User: The target is a glyoxalase/fosfomycin resistance/dioxygenase domain-containing protein from an Acidobacteriota bacterium, and the binder is a 94-residue minibinder.

Target sequence: MQNLIEGLLKHFDSGTLTRRELMQGLALLAAGSATAAPAETTLQGVSINHVSILSSDIQRSGDWYTKMFNLSRLSTKEENNYMVGLGKSHLSIHPVPKGKTPGTIDHFCIGLDKFNESAVIAELKRRGANPDGLHVKDPDGLRVQLNSIDGHA

Starting design: QDEEYFTEREERDRKGIKNIFRFLEIIKSFIKDDADELTDTDFDNLILIFKFLRRLLKNRKKISISKENLKLLRIKLREIRKAIKKLRKRLKKR

Predicted starting complex, target first:
Amino acid sequence: MQNLIEGLLKHFDSGTLTRRELMQGLALLAAGSATAAPAETTLQGVSINHVSILSSDIQRSGDWYTKMFNLSRLSTKEENNYMVGLGKSHLSIHPVPKGKTPGTIDHFCIGLDKFNESAVIAELKRRGANPDGLHVKDPDGLRVQLNSIDGHA
Amino acid sequence: QDEEYFTEREERDRKGIKNIFRFLEIIKSFIKDDADELTDTDFDNLILIFKFLRRLLKNRKKISISKENLKLLRIKLREIRKAIKKLRKRLKKR
């Protein structure tokens, strides 16, 4: 990286590059550095972004949680999930699909520091986690999702 | 004589910081001297460069830099940020 910067300056000093071409070269290096952000991710887990549960009746379940624990719904009634706010996290209540058991956890999401989707997926692949988008399976097959720390986005 | 005891890493950091200050002066001249000739592409490139330089400052723990040079670097980055904002307003009229 520093050798490339020094090379650009040497070509500018020699007149091989105009000032605009020097800016273009530095901008290209800067863009490459931004796309190299995947090498800087440590997959630092810092929170639970959300937990997703399977329910036989999402309206009944969501109303129970909101009433029982004085929580607020984040999703609209038109949405096919019932999201309940919990600080910066949320509980996501989904209808149980065919072949699944109600009253179980479908997955949970770990909130990562400094989240960048493509960087996270690339690092998961490098670690051999075999991701499907932002989803992986733990050693027992439990589904785990990755996202930012903002559970309300 | 005082340079005889610099490590290889410290020597690279000194050279790299020197190059960064050179770039800051060239960027400042580019914005100031060519202001009426700058294009939207030039502006986009300046934004990428500014974000890159700001990232280098945030990662300063990996770079040996004096307190005086760090203060000067912050001042010059602030000046460039203000110049870029002024340039954006000018380009919107064109």
């Amino acid at each position: 990286m520093q050798n490339l910067i020094e090379g650009l300056l040497k070509h500018f000093d020699s007149g091989t590059l105009t000032r605009r071409e020097l800016m273009q070269g530095l901008a290209l290096l800067a863009a490459g550095s931004a796309t190299a952000a995947p090498a800087e991710t440590t997959l630092q887990g810092v929170s639970i972004n959300h937990v997703s549960i399977l329910s036989s009746d999402i309206q009944r379940s969501g109303d129970w949680y909101t009433k029982m624990f004085n929580l607020s719904r984040l999703s609209t009634k038109e949405e096919n999930n019932y999201m309940v706010g919990l600080g910066k996290s949320h509980l996501s209540i989904h209808p149980v699909p065919k072949g699944k058991t109600p009253g179980t956890i479908d997955h949970f999401c770990i909130g990562l520091d400094k989240f960048n989707e493509s960087a996270v997926i690339a690092e998961l692949k490098r670690r051999g986690a075999n991701p499907d988008g932002l989803h992986v399976k733990d050693p027992d097959g439990l589904r785990v999702q990755l996202n930012s720390i903002d559970g309300h986005a | 004589q005082d340079e005889e005891y610099f490590t290889e890493r410290e020597e690279r950091d000194r050279k790299g910081i020197k190059n960064i200050f050179r770039f800051l002066e060239i960027i400042k001249s580019f914005i100031k001297d060519d202001a009426d000739e700058l294009t939207d592409t030039d502006f986009d490139n300046l934004i990428l460069i500014f974000k890159f330089l700001r990232r280098l400052l945030k990662n300063r723990k990996k770079i040996s830099i004096s307190k005086e040079n760090l203060k000067l670097l912050r001042i010059k980055l602030r000046e460039i940020r203000k110049a870029i904002k002024k340039l954006r307003k000018r380009l919107k009229k064109r």

How does the binder sit?

Expert: Nothing here comes from an assay; all structures and effects on binding are a model's predictions. The binder's first two helices lie against a helical region near the target's N-terminus. Binder F23, I26, I27 and F30 in helix 1 cover a hydrophobic patch that includes target L9, F12, L22, M23 and L26. Binder L48, I49 and F52 in helix 2 extend the cover to target A27 and A30. Salt bridges to target E6, D13, R19 and R20 line the edges.

User: Binder F23 rests against target I5, L9, L22 and L26. Describe how the F23->I design binds compared with its parent sequence, the starting design.

Expert: It is predicted to bind more tightly and becomes the parent sequence. The binder shifts, and I23 keeps only the contact with target L26. The smaller, still hydrophobic side chain may let the helices settle together more comfortably.

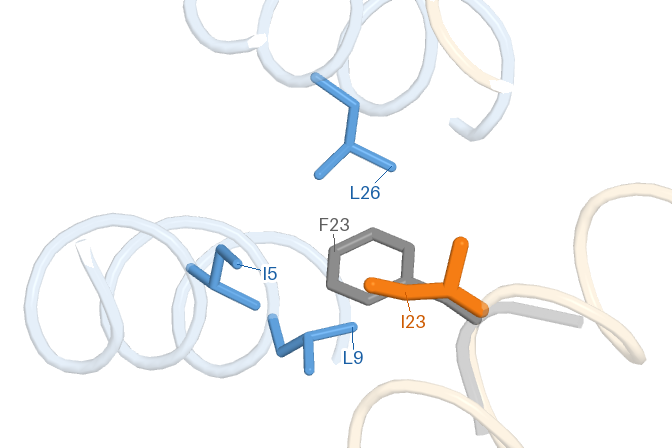
F23->I near target I5, L9 and L26, with the old side chain gray, the new one orange and target residues blue. In every panel, a dashed line is a polar contact in that particular model; some don't hold up in repeat predictions, and the text doesn't count them.

User: Binder R22 forms a salt bridge with target D13, I49 touches target M23, L26 and A27, and loop residue K62 has no lasting contact. Is the design with R22->Y, I49->V and K62->R better, worse or the same?

Expert: Better, by prediction, so all three carry forward. Y22 lies against target L9 and D13 and hydrogen-bonds to D13, V49 keeps the same partners, and R62 stays free. Binder R12, S29 and L46 gain contacts with target Q2, R19 and M23, respectively. Tyrosine plausibly suits a border between greasy and charged surface, though its contribution is not isolated.

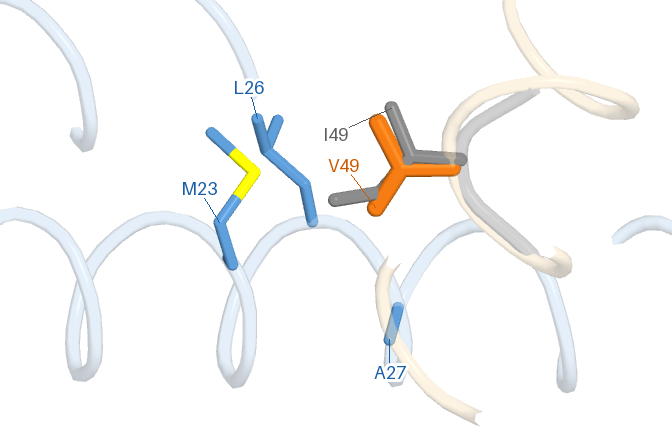
I49->V beside target M23, L26 and A27.

User: Binder N19 meets target E6 and L9, D34 pairs with target R19, and F52 covers target M1, I5, L29 and A30. Where does the design with N19->K, D34->E and F52->S land relative to the parent sequence?

Expert: Below it in predicted binding, so the parent stays. K19 and E34 form salt bridges with target E6 and R19, but S52 only grazes target A30, and the binder moves and sheds other contacts. Lost hydrophobic cover at position 52 is a likely cause, although the other changes may contribute.

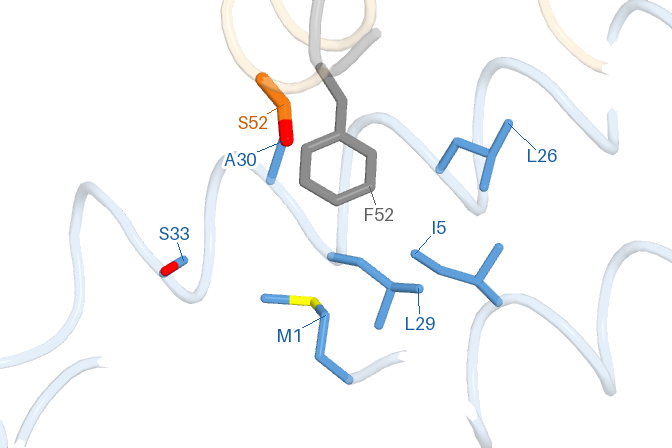
F52->S with target M1, I5, L29 and A30.

User: In helix 1, binder F30 lies across target R19, R20 and M23, and E37 has a backbone hydrogen bond with target R20. K71 in helix 3 has no regular partner. Label the design with F30->W, E37->K and K71->R as a gain, a loss or neutral.

Expert: A predicted gain, making it the parent sequence. W30 and K37 keep those contacts, R71 stays free, and the binder shifts, with its D33 now nestling against target R19. The broader ring may cover the arginine stems and methionine better, but the gain belongs to the set.

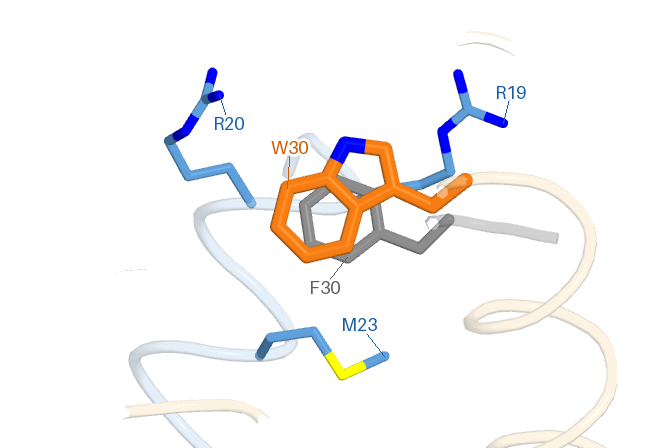
F30->W against target R19, R20 and M23.

User: Binder L48 in helix 2 touches target A27. Could L48->I cost the binder some of its grip?

Expert: No, the modelled grip stays about as before, and the change is not kept. I48 still meets target A27, although binder D33 loses its packing against target R19. Either hydrophobic isomer seems adequate here.

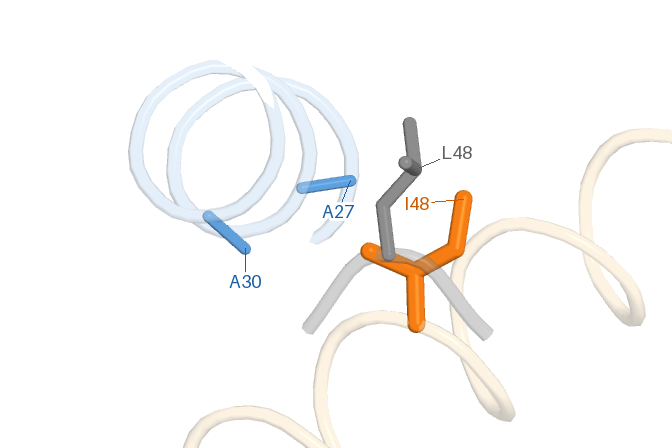
L48->I near target A27 and A30.

User: Binder Y22 contacts target L9 and D13, I23 meets target L26, and L48 meets target A27. Describe how the design with Y22->M, I23->Q and L48->A binds.

Expert: It is predicted to bind far more weakly than the parent sequence and is dropped. No reliable bound arrangement emerges, so its contacts are unknown. Putting polar glutamine in the hydrophobic patch while removing a ring and shortening a leucine may undermine the interface.

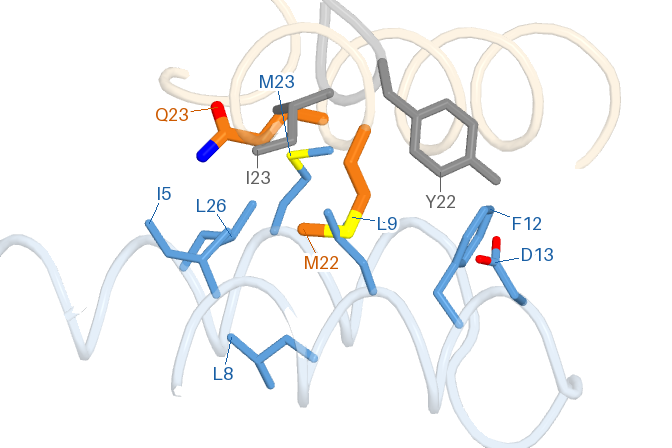
I23->Q and Y22->M overlaid on the parent's pose, near target L9, D13 and L26.

User: Binder Y5, in the N-terminal loop, has no persistent target contact. Is Y5->G better, worse or the same for binding?

Expert: About the same in the prediction, and Y5 stays. Glycine finds no partner either, suggesting that the ring contributes little.

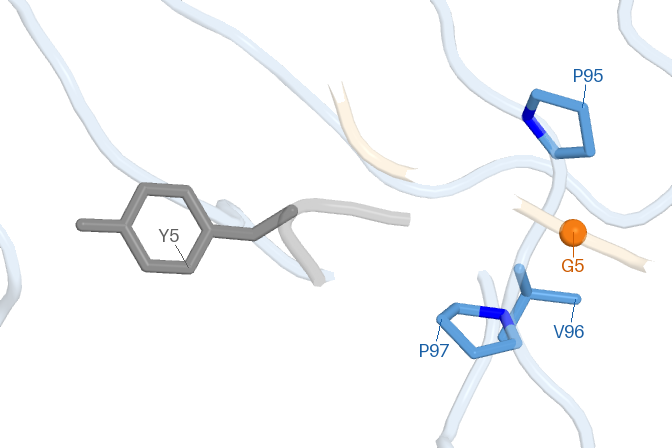
Y5->G with target P95, V96 and P97.

User: Binder K15 in helix 1 leans on target E6, F52 covers target M1, I5, L29 and A30, and R74 in helix 3 has no stable contact. Where does the design with K15->R, F52->M and R74->T land?

Expert: Above the parent sequence in predicted binding, and it takes over that role. R15 forms a salt bridge with target E6, M52 fits against target I5, L26 and A30, and T74 stays free. Binder R55 loses a hydrogen bond to the backbone of target A30. The charge pair, the flexible methionine or both could account for the gain.

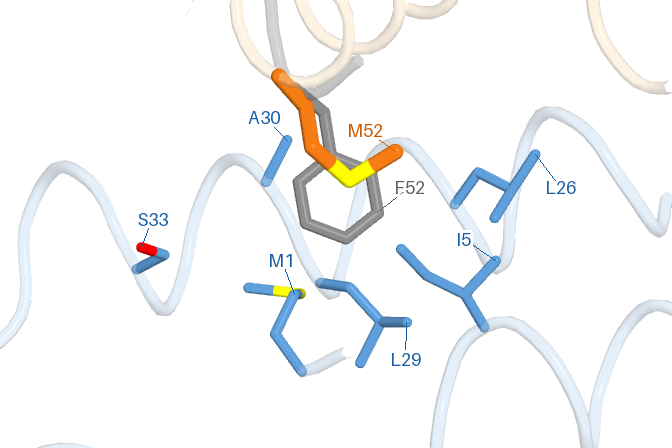
F52->M among target M1, I5, L26, L29 and A30.

User: Binder I23 now sits against target L9 and L26. Could I23->A cost some grip?

Expert: Yes, the predicted grip loosens greatly, so I23 stays. A23 only brushes target L9 and M23, the binder shifts, and its E8 and R9 lose contacts with target H94, H107 and D132. Isoleucine outperforms both phenylalanine and alanine, which suggests that this site needs a hydrophobic side chain of intermediate size.

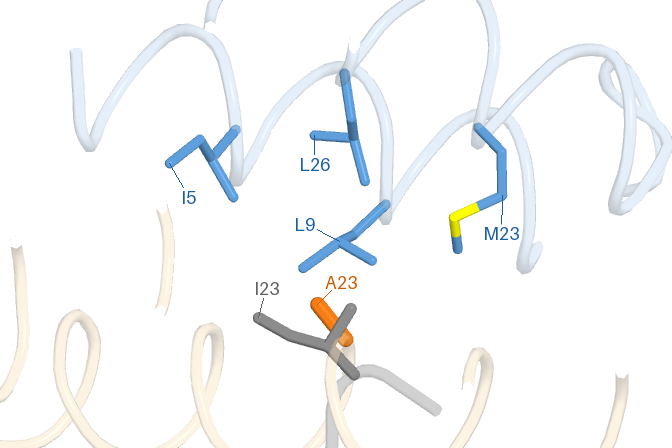
I23->A with target I5, L9, M23 and L26.

User: Binder S29 hydrogen-bonds to target R19, D33 forms a salt bridge with that arginine, and loop residue L38 grazes target R20. Label the design with S29->E, D33->G and L38->V as a gain, a loss or neutral.

Expert: A predicted loss, leaving the parent sequence unchanged. None of the new residues holds a target contact, and the binder moves. Taking two partners from target R19 probably hurts, and glycine may also destabilize helix 1.

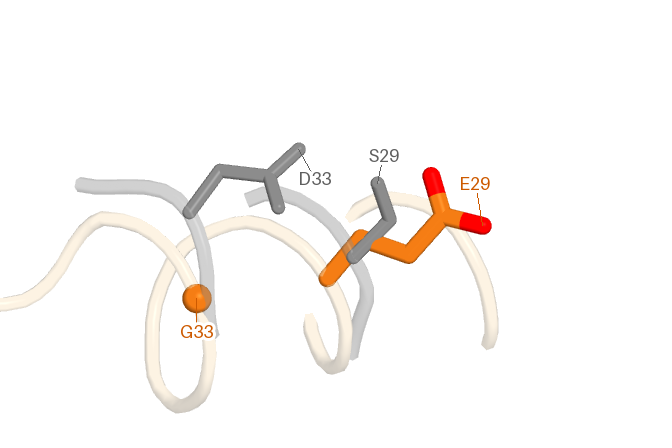
D33->G and S29->E, with no target residue close enough to be drawn.

User: Binder E8 in helix 1 hydrogen-bonds to S52, H94 and H107 on the target's strands. In the binder's loops, E3 is free and L38 skims target R20. Describe how the design with E3->R, E8->A and L38->H binds.

Expert: It is expected to bind about as well as the parent sequence, which stays. R3 and A8 have no lasting partners, H38 skims target R20, and the repositioned binder loses the salt bridge from its R9 to target D132. These outlying polar contacts seem dispensable, perhaps because water satisfies the groups nearly as well.

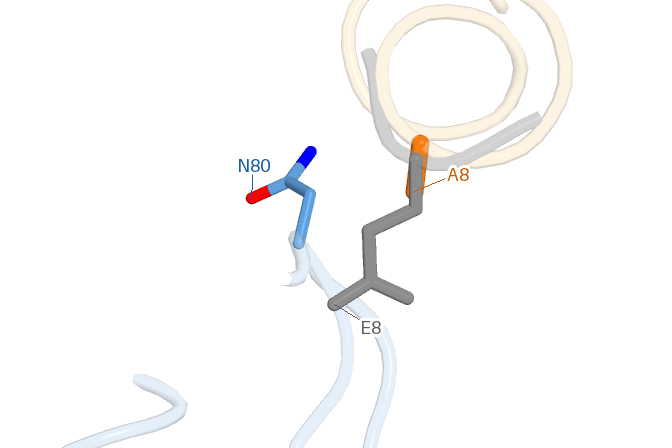
E8->A near target N80.

User: Binder I26 in helix 1 nestles among target F12, R19, L22 and M23. Is I26->Y better, worse or the same?

Expert: Far worse for predicted binding, so I26 stays. Y26 keeps those neighbours and adds a hydrogen bond to the backbone of target R19, so the contacts alone do not explain it. The bulky ring may crowd the site, or burying its hydroxyl may be costly.

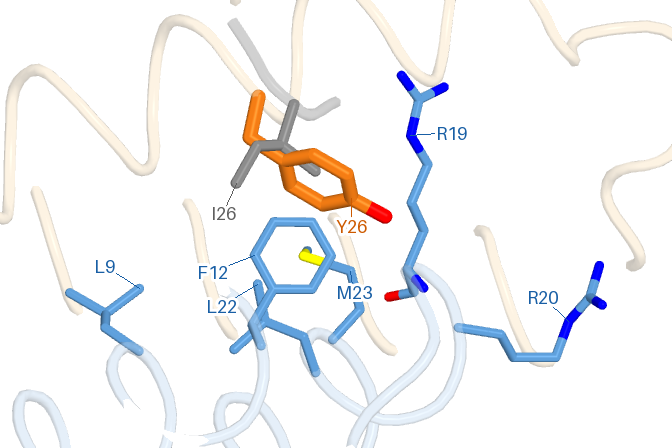
I26->Y among target F12, R19, L22 and M23.

User: Binder loop residue E4 brushes target R143, R9 pairs with target D132, and Y22 engages target L9 and D13. Where does the design with E4->L, R9->H and Y22->F land?

Expert: Below the parent sequence, as computed, and it is set aside. The binder shifts, and none of the new residues keeps a target contact. Since R9's salt bridge seems dispensable in an earlier design, the missing tyrosine hydroxyl is the likelier cause, though it is not tested alone.

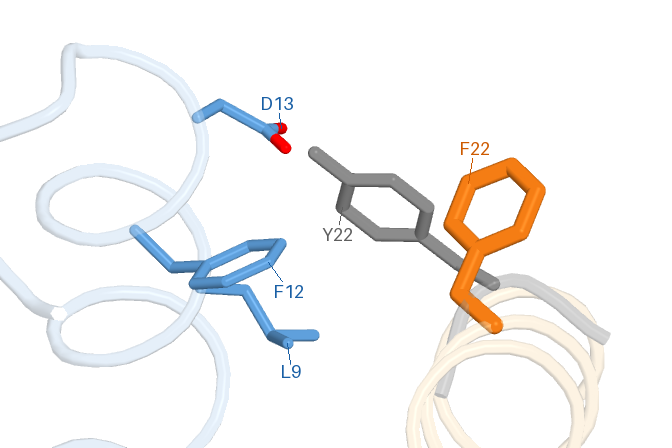
Y22->F with target L9, F12 and D13.

User: Binder Y5 now touches target R143, Y22 engages target L9 and D13, and M52 meets target I5, L26 and A30. Label the design with Y5->F, Y22->D and M52->F as a gain, a loss or neutral.

Expert: A modelled loss, so none carries forward. F5 and D22 have no steady partners, while F52 regains its earlier contacts. Aspartate may be repelled by target D13 and leave target L9 uncovered, and giving up M52 could also matter.

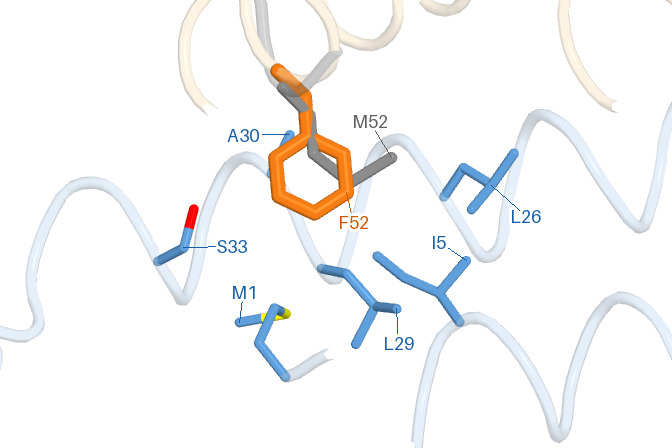
M52->F among target M1, I5, L26, L29 and A30.

User: In the binder's loops, E3 is free, E4 grazes target R143 and L38 grazes target R20. Could E3->Q, E4->L and L38->A cost some grip?

Expert: Yes, the computed grip loosens, and the parent sequence stays. Q3 and L4 just reach target P97, and A38 has no contact. Binder W30 loses its packing against target R20 and M23, an indirect effect that may explain the decline.

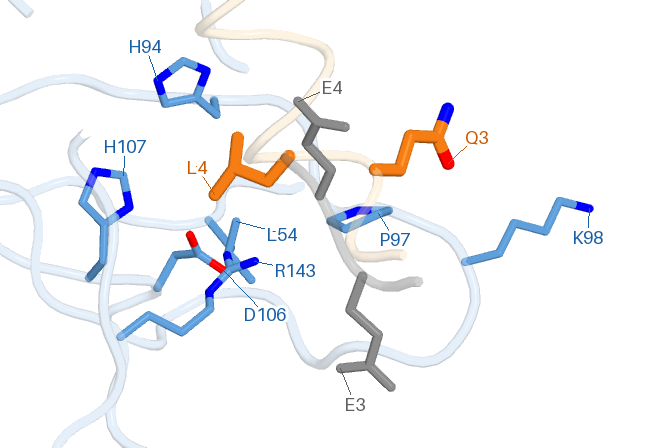
E4->L and E3->Q near target H94, P97, H107 and R143.

User: In helix 1, binder G16 brushes target Q2, S29 hydrogen-bonds to target R19, and W30 covers target R19, R20 and M23. Describe how the design with G16->A, S29->D and W30->F binds.

Expert: It is predicted to bind more weakly than the parent sequence and is not kept. A16 and F30 retain the same neighbours, D29 touches target R19 without the hydrogen bond, and binder V49 loses target M23. The missing bond or the smaller ring could be responsible.

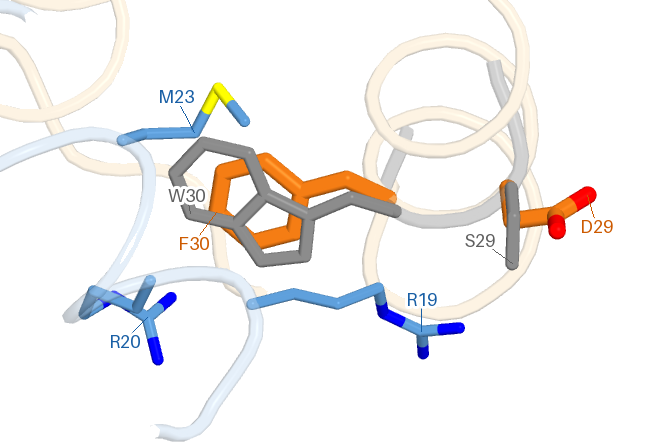
W30->F and S29->D beside target R19, R20 and M23.

User: Which design is best overall?

Expert: The one carrying K15->R, R22->Y, F23->I, F30->W, E37->K, I49->V, F52->M, K62->R, K71->R and R74->T. It is predicted to bind far better than the start, with a confidently modelled interface.

Final design: QDEEYFTEREERDRRGIKNIFYILEIIKSWIKDDADKLTDTDFDNLILVFKMLRRLLKNRKRISISKENLRLLTIKLREIRKAIKKLRKRLKKR

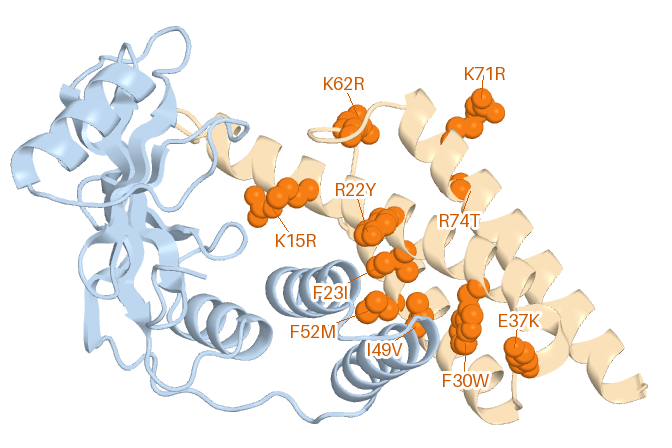
The whole final complex, with the target pale blue, the binder pale orange and side chains that differ from the start as orange spheres.

User: What does this target want from a binder?

Expert: The predictions favor a closely fitted hydrophobic face over target L9, F12, L22, M23 and L26. The clearest evidence is for isoleucine at binder positions 23 and 26, while position 48 accepts leucine or isoleucine. Grouped changes suggest tyrosine at binder 22 for target L9 and D13, tryptophan at 30 for target R19, R20 and M23, and hydrophobic V49 and M52 on helix 2. They also point to polar partners at the rim, with binder R15 facing target E6 and binder S29 and D33 holding target R19. The side chains of binder Y5 and E8 appear to matter less.

The predictions disfavor alanine or phenylalanine at binder 23 and tyrosine at 26. Less certainly, they argue against polar residues at 23 or 52, replacing Y22, and stripping target R19 of its partners.